The surface covered by this nanobody lay on an antibiotic biosynthesis monooxygenase from Parafrankia sp. EUN1f, where short stretches of helix met the loops beside them.

Target sequence: MSSVIIVHYKVKPGFEEHVAHSLARMVEPTRAEPGNLAYNVCRSPQDPAVFAIYEEYVDAAAVTAHASSDYFEHWLKNETLPYLEERRRHDLVAL

Starting nanobody: EVQLVESGGGLVQPGGSLRLSCAASDYPLSTLDTGWYRQAPGKGREFVAAIYKSGITSYADSVKGRFTISRDNSKNTVYLQMNSLRAEDTAVYYCAAQDTKYDGKLYWGQGTQVTVSS

Folding the sequences together gives this model.
């Protein structure tokens, strides 16, 4: 059974394009991970501060590897998370 | 730049075993996330197994209990031990290694054919 992560972000005013850029930089390296099955970064058409990410991995070990990468540390931890007003994460399994 | 060379493919009967090797030159595989993928005729490339730089492993559900991925750092080689082979395992097998640094580049080998047939 694959591991699914759905995240929702609300970005602090003024940082919307910074976060959009940082999340865009995550896409190619994440999709290149051996255990990644999907990584879809999405943005609300009504609110430029609202983003969602659909992520799917073969298992929990693949999720751990993703979170341990240098590009995750740079683009997600350092260049995205500090600029969020709200963050919600759901850890799921695919049926 | 990482250069990968697969070997160990061949023709085997159902229920047989093969060991694939993925050897790297000029870059330590211990610092990369390495995976095996396969592509059967007329199908997309699919994930088989991975060994991460930490040593933790992942497997596709279709191969769990039959395939084992491992790494020998002294030989700079990743192995895929394939047991209890089935006709459905017939494919070209590719090794891929990802540099987990800044741009996360993925490097591919050229592939090795595995054929499981009576």
């Amino acid at each position: 059974m694959s591991s699914v992560i759905i995240v929702h972000y609300k970005v602090k005013p003024g940082f919307e394009e910074h976060v959009a850029h940082s999340l865009a930089r995550m896409v190619e390296p994440t999709r290149a991970e051996p255990g990644n099955l999907a990584y879809n970064v999405c943005r609300s058409p009504q609110d430029p501060a609202v983003f969602a990410i659909y992520e799917e991995y073969v298992d929990a070990a693949a999720v751990t590897a993703h979170a341990s990468s240098d590009y995750f540390e740079h683009w997600l931890k350092n260049e995205t998370l500090p600029y969020l007003e709200e963050r919600r994460r759901h850890d799921l399994v695919a049926l | 730049e990482v250069q990968l060379v697969e070997s160990g493919g061949g023709l085997v009967q159902p229920g047989g075993s093969l060991r694939l090797s993925c050897a790297a030159s000029d870059y330590p595989l211990s610092t990369l996330d390495t995976g095996w993928y396969r592509q059967a005729p007329g199908k997309g490339r699919e994930f088989v197994a991975a060994i991460y730089k930490s040593g933790i492993t992942s497997y596709a559900d279709s191969v769990k209990g039959r395939f084992t991925i491992s790494r020998d750092n002294s030989k700079n080689t990743v192995y895929l031990q394939m047991n209890s082979l089935r006709a459905e395992d017939t494919a070209v097998y590719y090794c891929a290694a990802q540099d987990t640094k800044y741009d996360g580049k993925l490097y591919w080998g050229q592939g090795t054919q595995v054929t499981v047939s009576s």

Residues are numbered sequentially along each chain, without an antibody scheme. All structures and effects described here were computed, and none was confirmed by experiment.

The target's Pro34 loop rested against the binder's Asp33, Phe47 and Ala50, and its backbone hydrogen-bonded to the framework residue Tyr37. CDR2 covered the target's Asp59 and a helical patch formed by Ala61, Ala62 and Ala65. CDR3 spanned the target's Pro29, Ala32 and Glu33 on one side and Ser69, Asp70 and Tyr71 on the other.

## Candidate 1: Q98W, Y102I, G104F

Together, the CDR3 mutations Q98W, Y102I and G104F were predicted to diminish binding. The binder's Gln98 had hydrogen-bonded to the target's Tyr71 and Pro29 backbone. Tryptophan kept the Tyr71 bond and spread onto Pro34, but gave up the backbone bond. From previously marginal positions, the binder's Ile102 reached the target's Asp70 and His74, while Phe104 met Glu28, Pro29 and Tyr71. Elsewhere, the binder's Leu106 left the target's Ala32, and its Asp61 lost a hydrogen bond to the target's Met1 backbone. The added packing apparently failed to offset these losses, though no single mutation could be blamed.

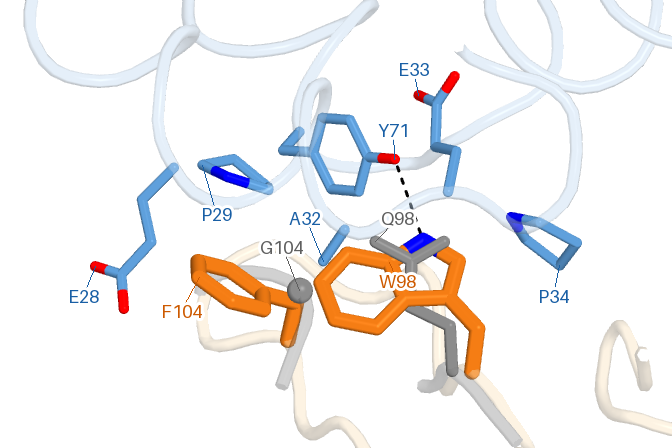
Q98W and G104F are shown near the target's Pro29, Pro34 and Tyr71, with old side chains gray, new ones orange and target residues blue. These views use one predicted model apiece and draw its polar contacts as dashes; some don't hold up in repeat predictions, and the text doesn't count them.

## Candidate 2: T100I

T100I, in CDR3, left predicted binding essentially unchanged, so the starting design stayed. Like threonine, isoleucine lay against the target's Ser69 and kept a main-chain hydrogen bond with Asp70. Both residues branch at the beta carbon, which suggested that shape and backbone placement mattered more than the hydroxyl.

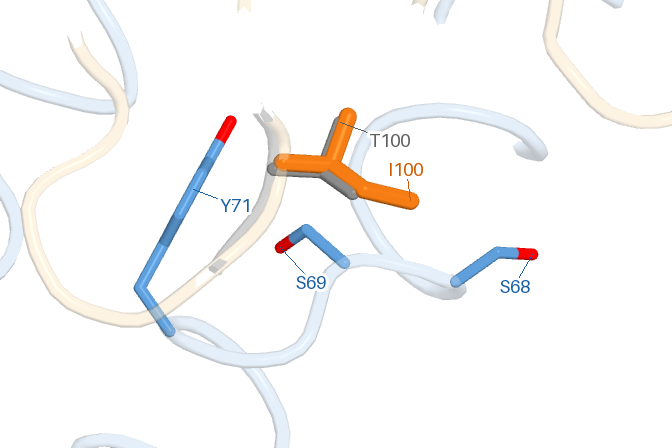
T100I is shown with the target's Ser68, Ser69 and Tyr71.

## Candidate 3: Y52F, I56N, G104A

With Y52F and I56N in CDR2 and G104A in CDR3, the predicted effect was strongly negative. The binder's Phe52 still covered the target's alanine patch, and its Ala104 touched the target's Tyr71. However, polar Asn56 only grazed the target's Ala61, where isoleucine had packed, and the binder's Tyr37 lost its bond to the Pro34 backbone. Either loss could have contributed.

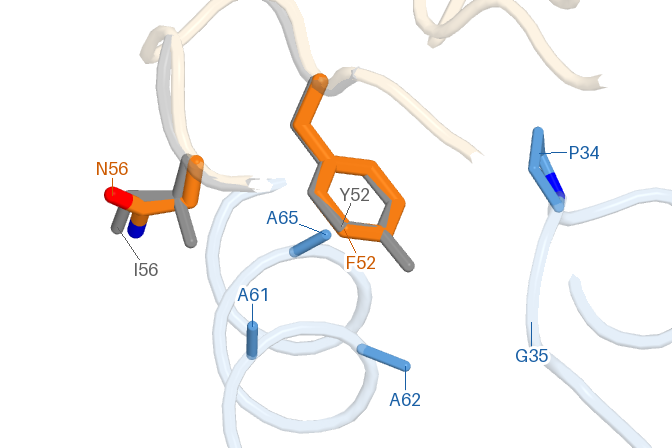
Y52F and I56N are shown with the target's Pro34, Ala61, Ala62 and Ala65.

## Candidate 4: L106M

The CDR3 mutation L106M performed about as well as the starting design in silico and was not kept. Methionine took over leucine's contact with the target's Ala32, and that small methyl group seemed equally well served by either nonpolar chain.

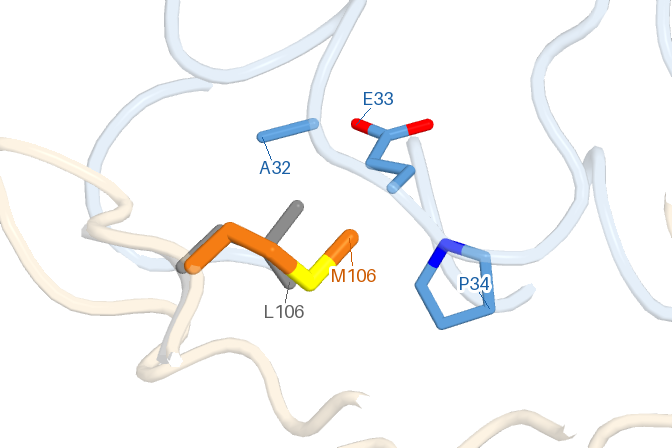
L106M is shown beside the target's Ala32, Glu33 and Pro34.

## Candidate 5: Y52D

Y52D, in CDR2, was predicted to diminish binding sharply, and the nanobody could no longer be placed reliably. The tyrosine ring had lain across the target's Ala61, Ala62 and Ala65. A short, charged aspartate would probably leave those methyl groups uncovered while finding no polar partner among them.

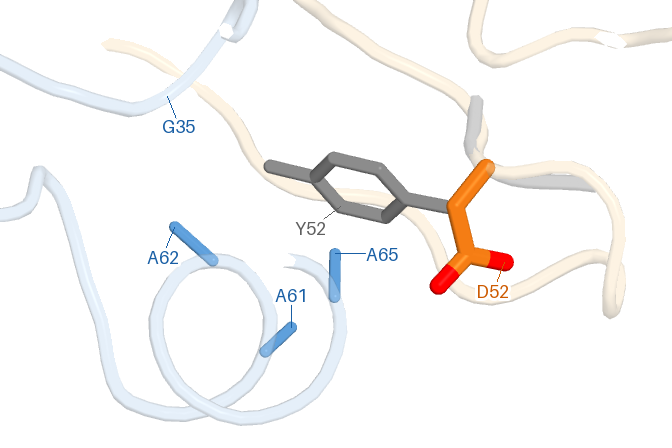
Y52D is overlaid on the earlier pose near the target's Ala61, Ala62 and Ala65.

## Candidate 6: G35R

G35R, in CDR1, underperformed by a wide margin in silico and gave no trustworthy complex. The binder's Gly35 had sat just within reach of the target's Pro34. Arginine likely demanded space that the target's loop already occupied.

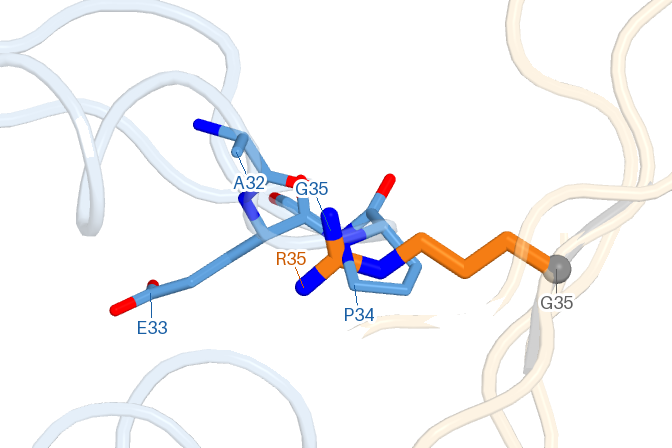
G35R is superimposed on the earlier pose beside the target's Glu33, Pro34 and Gly35.

## Candidate 7: A50M

For A50M, in CDR2, the predicted effect was heavily negative, and the binding mode became uncertain. The alanine methyl had rested directly against the target's Pro34. Methionine is also nonpolar, so its length was the likelier problem.

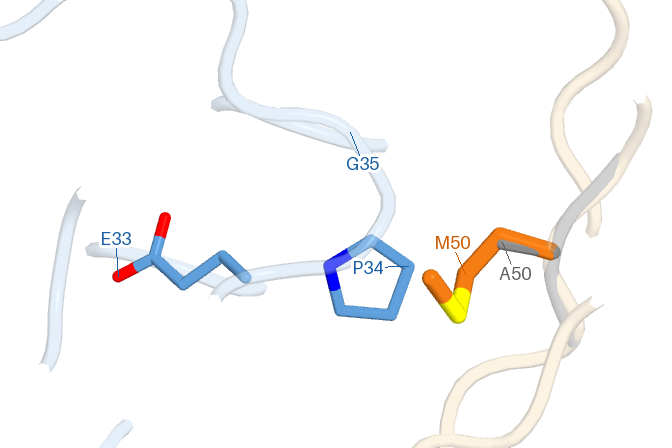
A50M is laid over the earlier pose with the target's Glu33, Pro34 and Gly35.

## Candidate 8: A50V

A50V, a smaller enlargement at the same site, was also predicted to diminish binding greatly. Valine retained the contact with the target's Pro34, but the binder's Ile56 came away from the target's Ala61. Even slight extra bulk here may have held CDR2 off the helix.

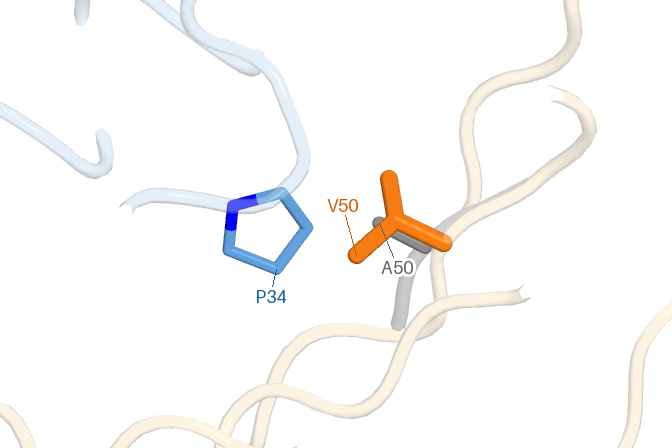
A50V is shown against the target's Pro34.

## Candidate 9: Y102I

On its own, the CDR3 mutation Y102I was predicted to boost binding, and it gave the best design so far. Tyrosine had merely brushed the target's Tyr71, whereas isoleucine settled against His74. The neighboring binder residue Lys101 also formed a salt bridge with the target's Asp70. A compact hydrophobe apparently seated this part of the loop better. The result implied that candidate 1 had suffered from Q98W, G104F or their combination with this mutation.

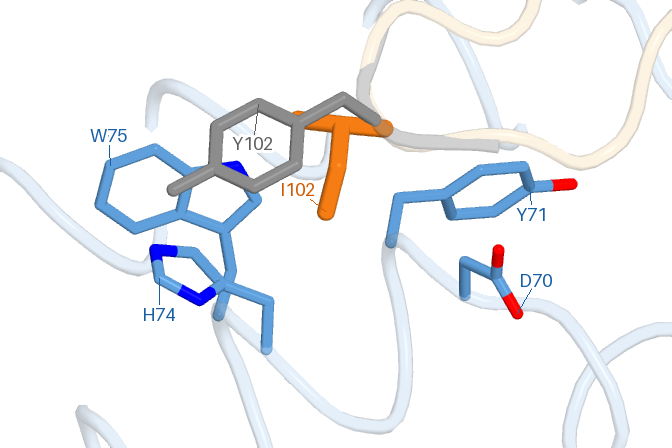
Y102I is shown with the target's Asp70, Tyr71, His74 and Trp75.

## Candidate 10: G104Q

Added to the Y102I design, G104Q had a large negative predicted effect. In CDR3, glycine had only skimmed the target's Pro29, Ala32 and Tyr71, while glutamine made closer contact with Pro29 and Tyr71. These contacts did not explain the drop. The loop may have needed glycine's small size or backbone freedom, which would also fit the candidates carrying Phe104 and Ala104.

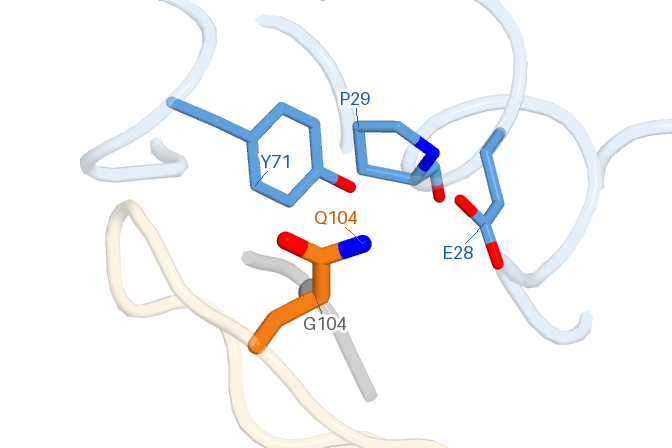
G104Q is shown near the target's Glu28, Pro29 and Tyr71.

## Candidate 11: Y52L, Y59F, T100I

Combining Y52L and Y59F in CDR2 with T100I in CDR3 severely underperformed in silico, leaving no dependable pose. T100I had been neutral earlier, and the binder's Tyr59 had hardly engaged the target's Asp59. Removing the flat ring from the alanine patch was therefore a plausible cause, although Y52L was not tested alone.

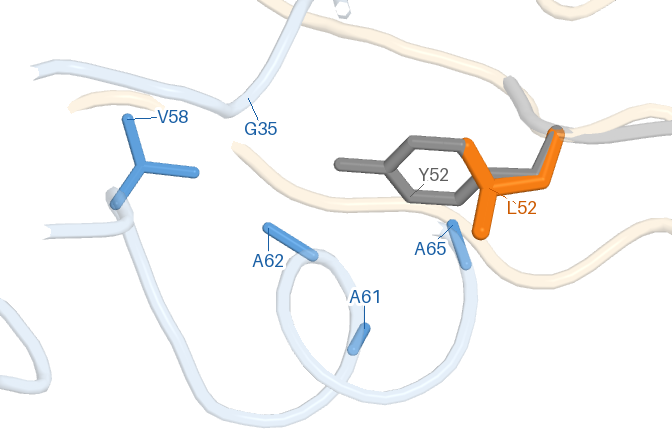
Y52L is overlaid on the earlier pose with the target's Val58, Ala61, Ala62 and Ala65.

## Candidate 12: S58R

S58R, in CDR2, was predicted to diminish binding drastically, and no convincing complex emerged. Serine had hydrogen-bonded to the target's Asp59. Arginine can pair with aspartate, but it was probably too long for a gap that a small hydroxyl already bridged.

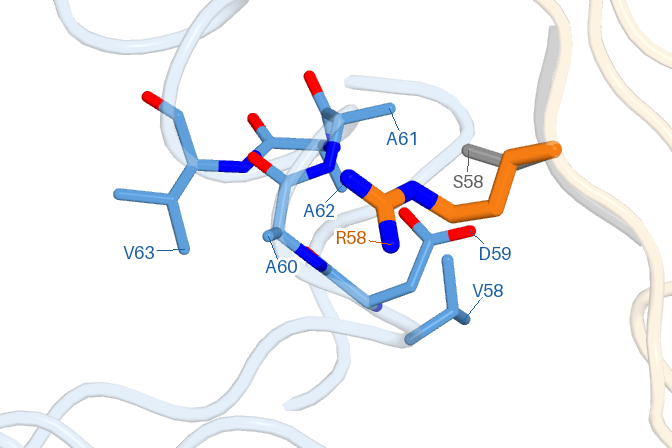
S58R is superimposed on the earlier pose near the target's Val58, Asp59, Ala61 and Ala62.

## Candidate 13: T100E

The predicted effect of T100E, in CDR3, was strongly negative, with the nanobody's placement unresolved. Threonine had nestled against the target's Ser69 while its backbone bonded to Asp70. Since isoleucine had been tolerated, the trouble was plausibly a negative charge near Asp70 or the loss of beta branching.

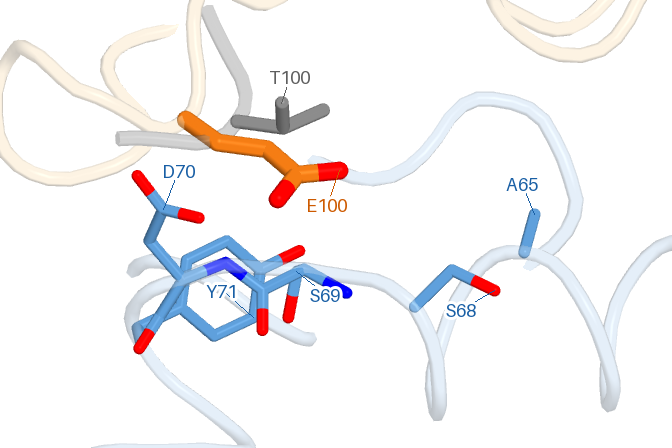
T100E is laid over the earlier pose beside the target's Ser69, Asp70 and Tyr71.

## Candidate 14: A50V, S58Q, I102L

A50V and S58Q in CDR2, joined by I102L in CDR3, greatly underperformed the best design so far in silico. No reliable pose remained to show what became of the earlier contacts near the target's Pro34, Asp59 and His74. A50V had already been costly alone, so little could be inferred about the longer glutamine or the differently branched leucine.

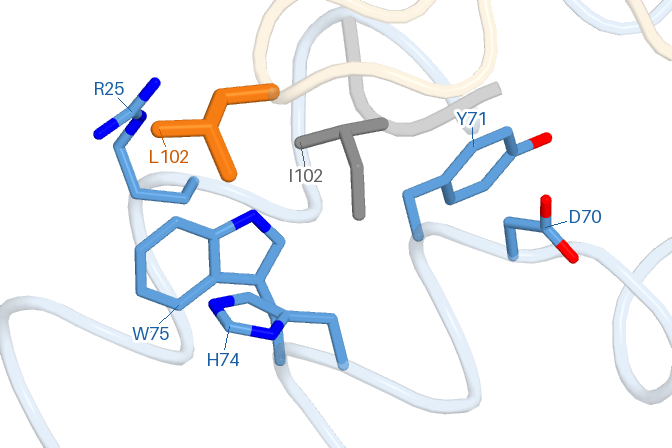
I102L is shown with the target's Asp70, Tyr71, His74 and Trp75.

## Candidate 15: Y52L, S58A, I102K

Y52L and S58A in CDR2, with I102K in CDR3, were predicted to diminish binding steeply, again without a credible complex. The mutations removed the ring over the target's alanines, deleted the hydroxyl that bonded to Asp59, and charged the residue facing His74. Their separate costs could not be resolved.

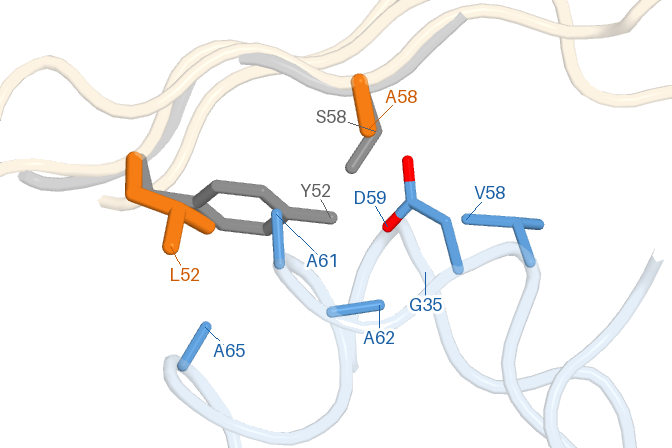
Y52L and S58A are overlaid on the earlier pose near the target's Asp59, Ala61, Ala62 and Ala65.

## Candidate 16: I56L

I56L, in CDR2, outperformed the Y102I design in silico and was carried forward. Isoleucine had contacted the target's Ala61, and leucine reached Thr64 as well. Branching farther from the backbone probably let it cover more of the helix. The bond from the binder's Asp61 to the target's Met1 backbone disappeared, suggesting that it was dispensable.

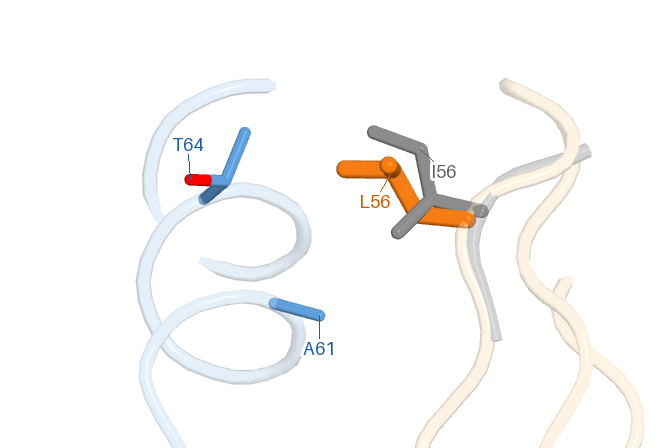
I56L is shown against the target's Ala61 and Thr64.

## Candidate 17: D33N, Y59F, L106R

D33N in CDR1, Y59F in CDR2 and L106R in CDR3 had a positive predicted effect, and all were kept. The binder's Arg106 preserved leucine's contact with the target's Ala32 and added a hydrogen bond to the Arg31 backbone. Its Asn33 stayed against the target's Pro34 without aspartate's charge, while its Phe59 remained peripheral. The binder's Ala50 and Tyr52 also closed in on Pro34. The new bond and tighter packing may both have helped, but no mutation was isolated.

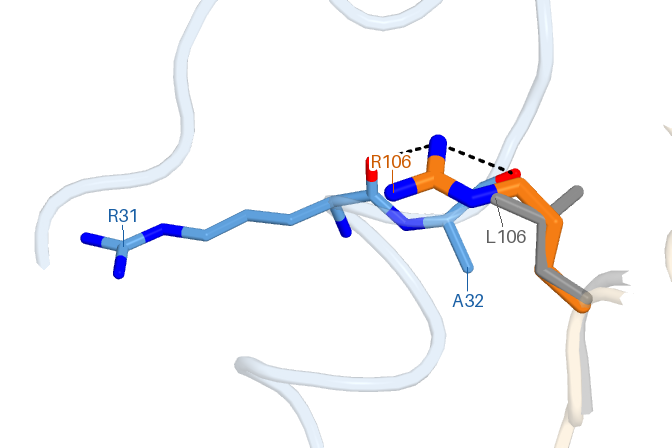
L106R is shown with the target's Arg31 and Ala32.

## The resulting design

The best design overall carried D33N, I56L, Y59F, Y102I and L106R. It far outperformed the start in silico, and its interface was modelled with confidence.

Final nanobody: EVQLVESGGGLVQPGGSLRLSCAASDYPLSTLNTGWYRQAPGKGREFVAAIYKSGLTSFADSVKGRFTISRDNSKNTVYLQMNSLRAEDTAVYYCAAQDTKIDGKRYWGQGTQVTVSS

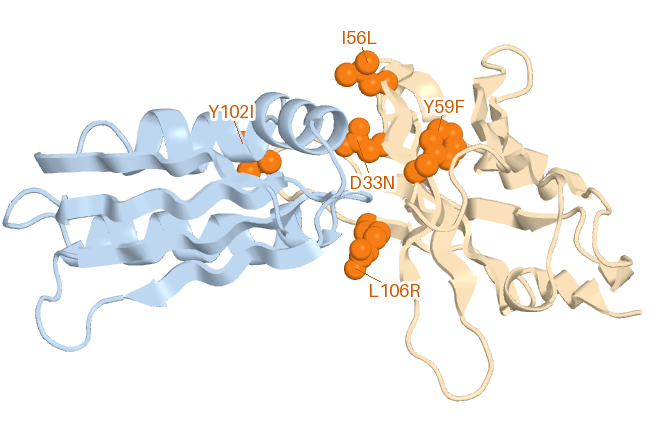
The whole final complex is shown with the target pale blue, the binder pale orange and the mutated side chains as orange spheres.

## What the predictions favored

Around the target's Pro34, the predictions favored a close fit: the binder's Gly35 and Ala50 left room, Asn33 and Phe47 lined the site, and Tyr37 bonded to the target's backbone. Along the alanine-rich helix, they favored the binder's Tyr52 ring and a leucine at position 56, with a small serine at 58 reaching the target's Asp59.

In CDR3, the favored design retained Gln98 for its bonds to the target's Pro29 and Tyr71, a neutral beta-branched residue at 100, and glycine at 104. Isoleucine at 102 suited the target's His74, although the accompanying Lys101 salt bridge was not evident in the final complex. Position 106 accepted leucine, methionine or, alongside other mutations, an arginine that reached the target's backbone.

The predictions argued against enlarging binder positions 35, 50, 58 or 104, and against acidic side chains at 52 or 100. Extra contacts tended to pay off at the edges of the site, with the snug fit around the target's Pro34 left intact.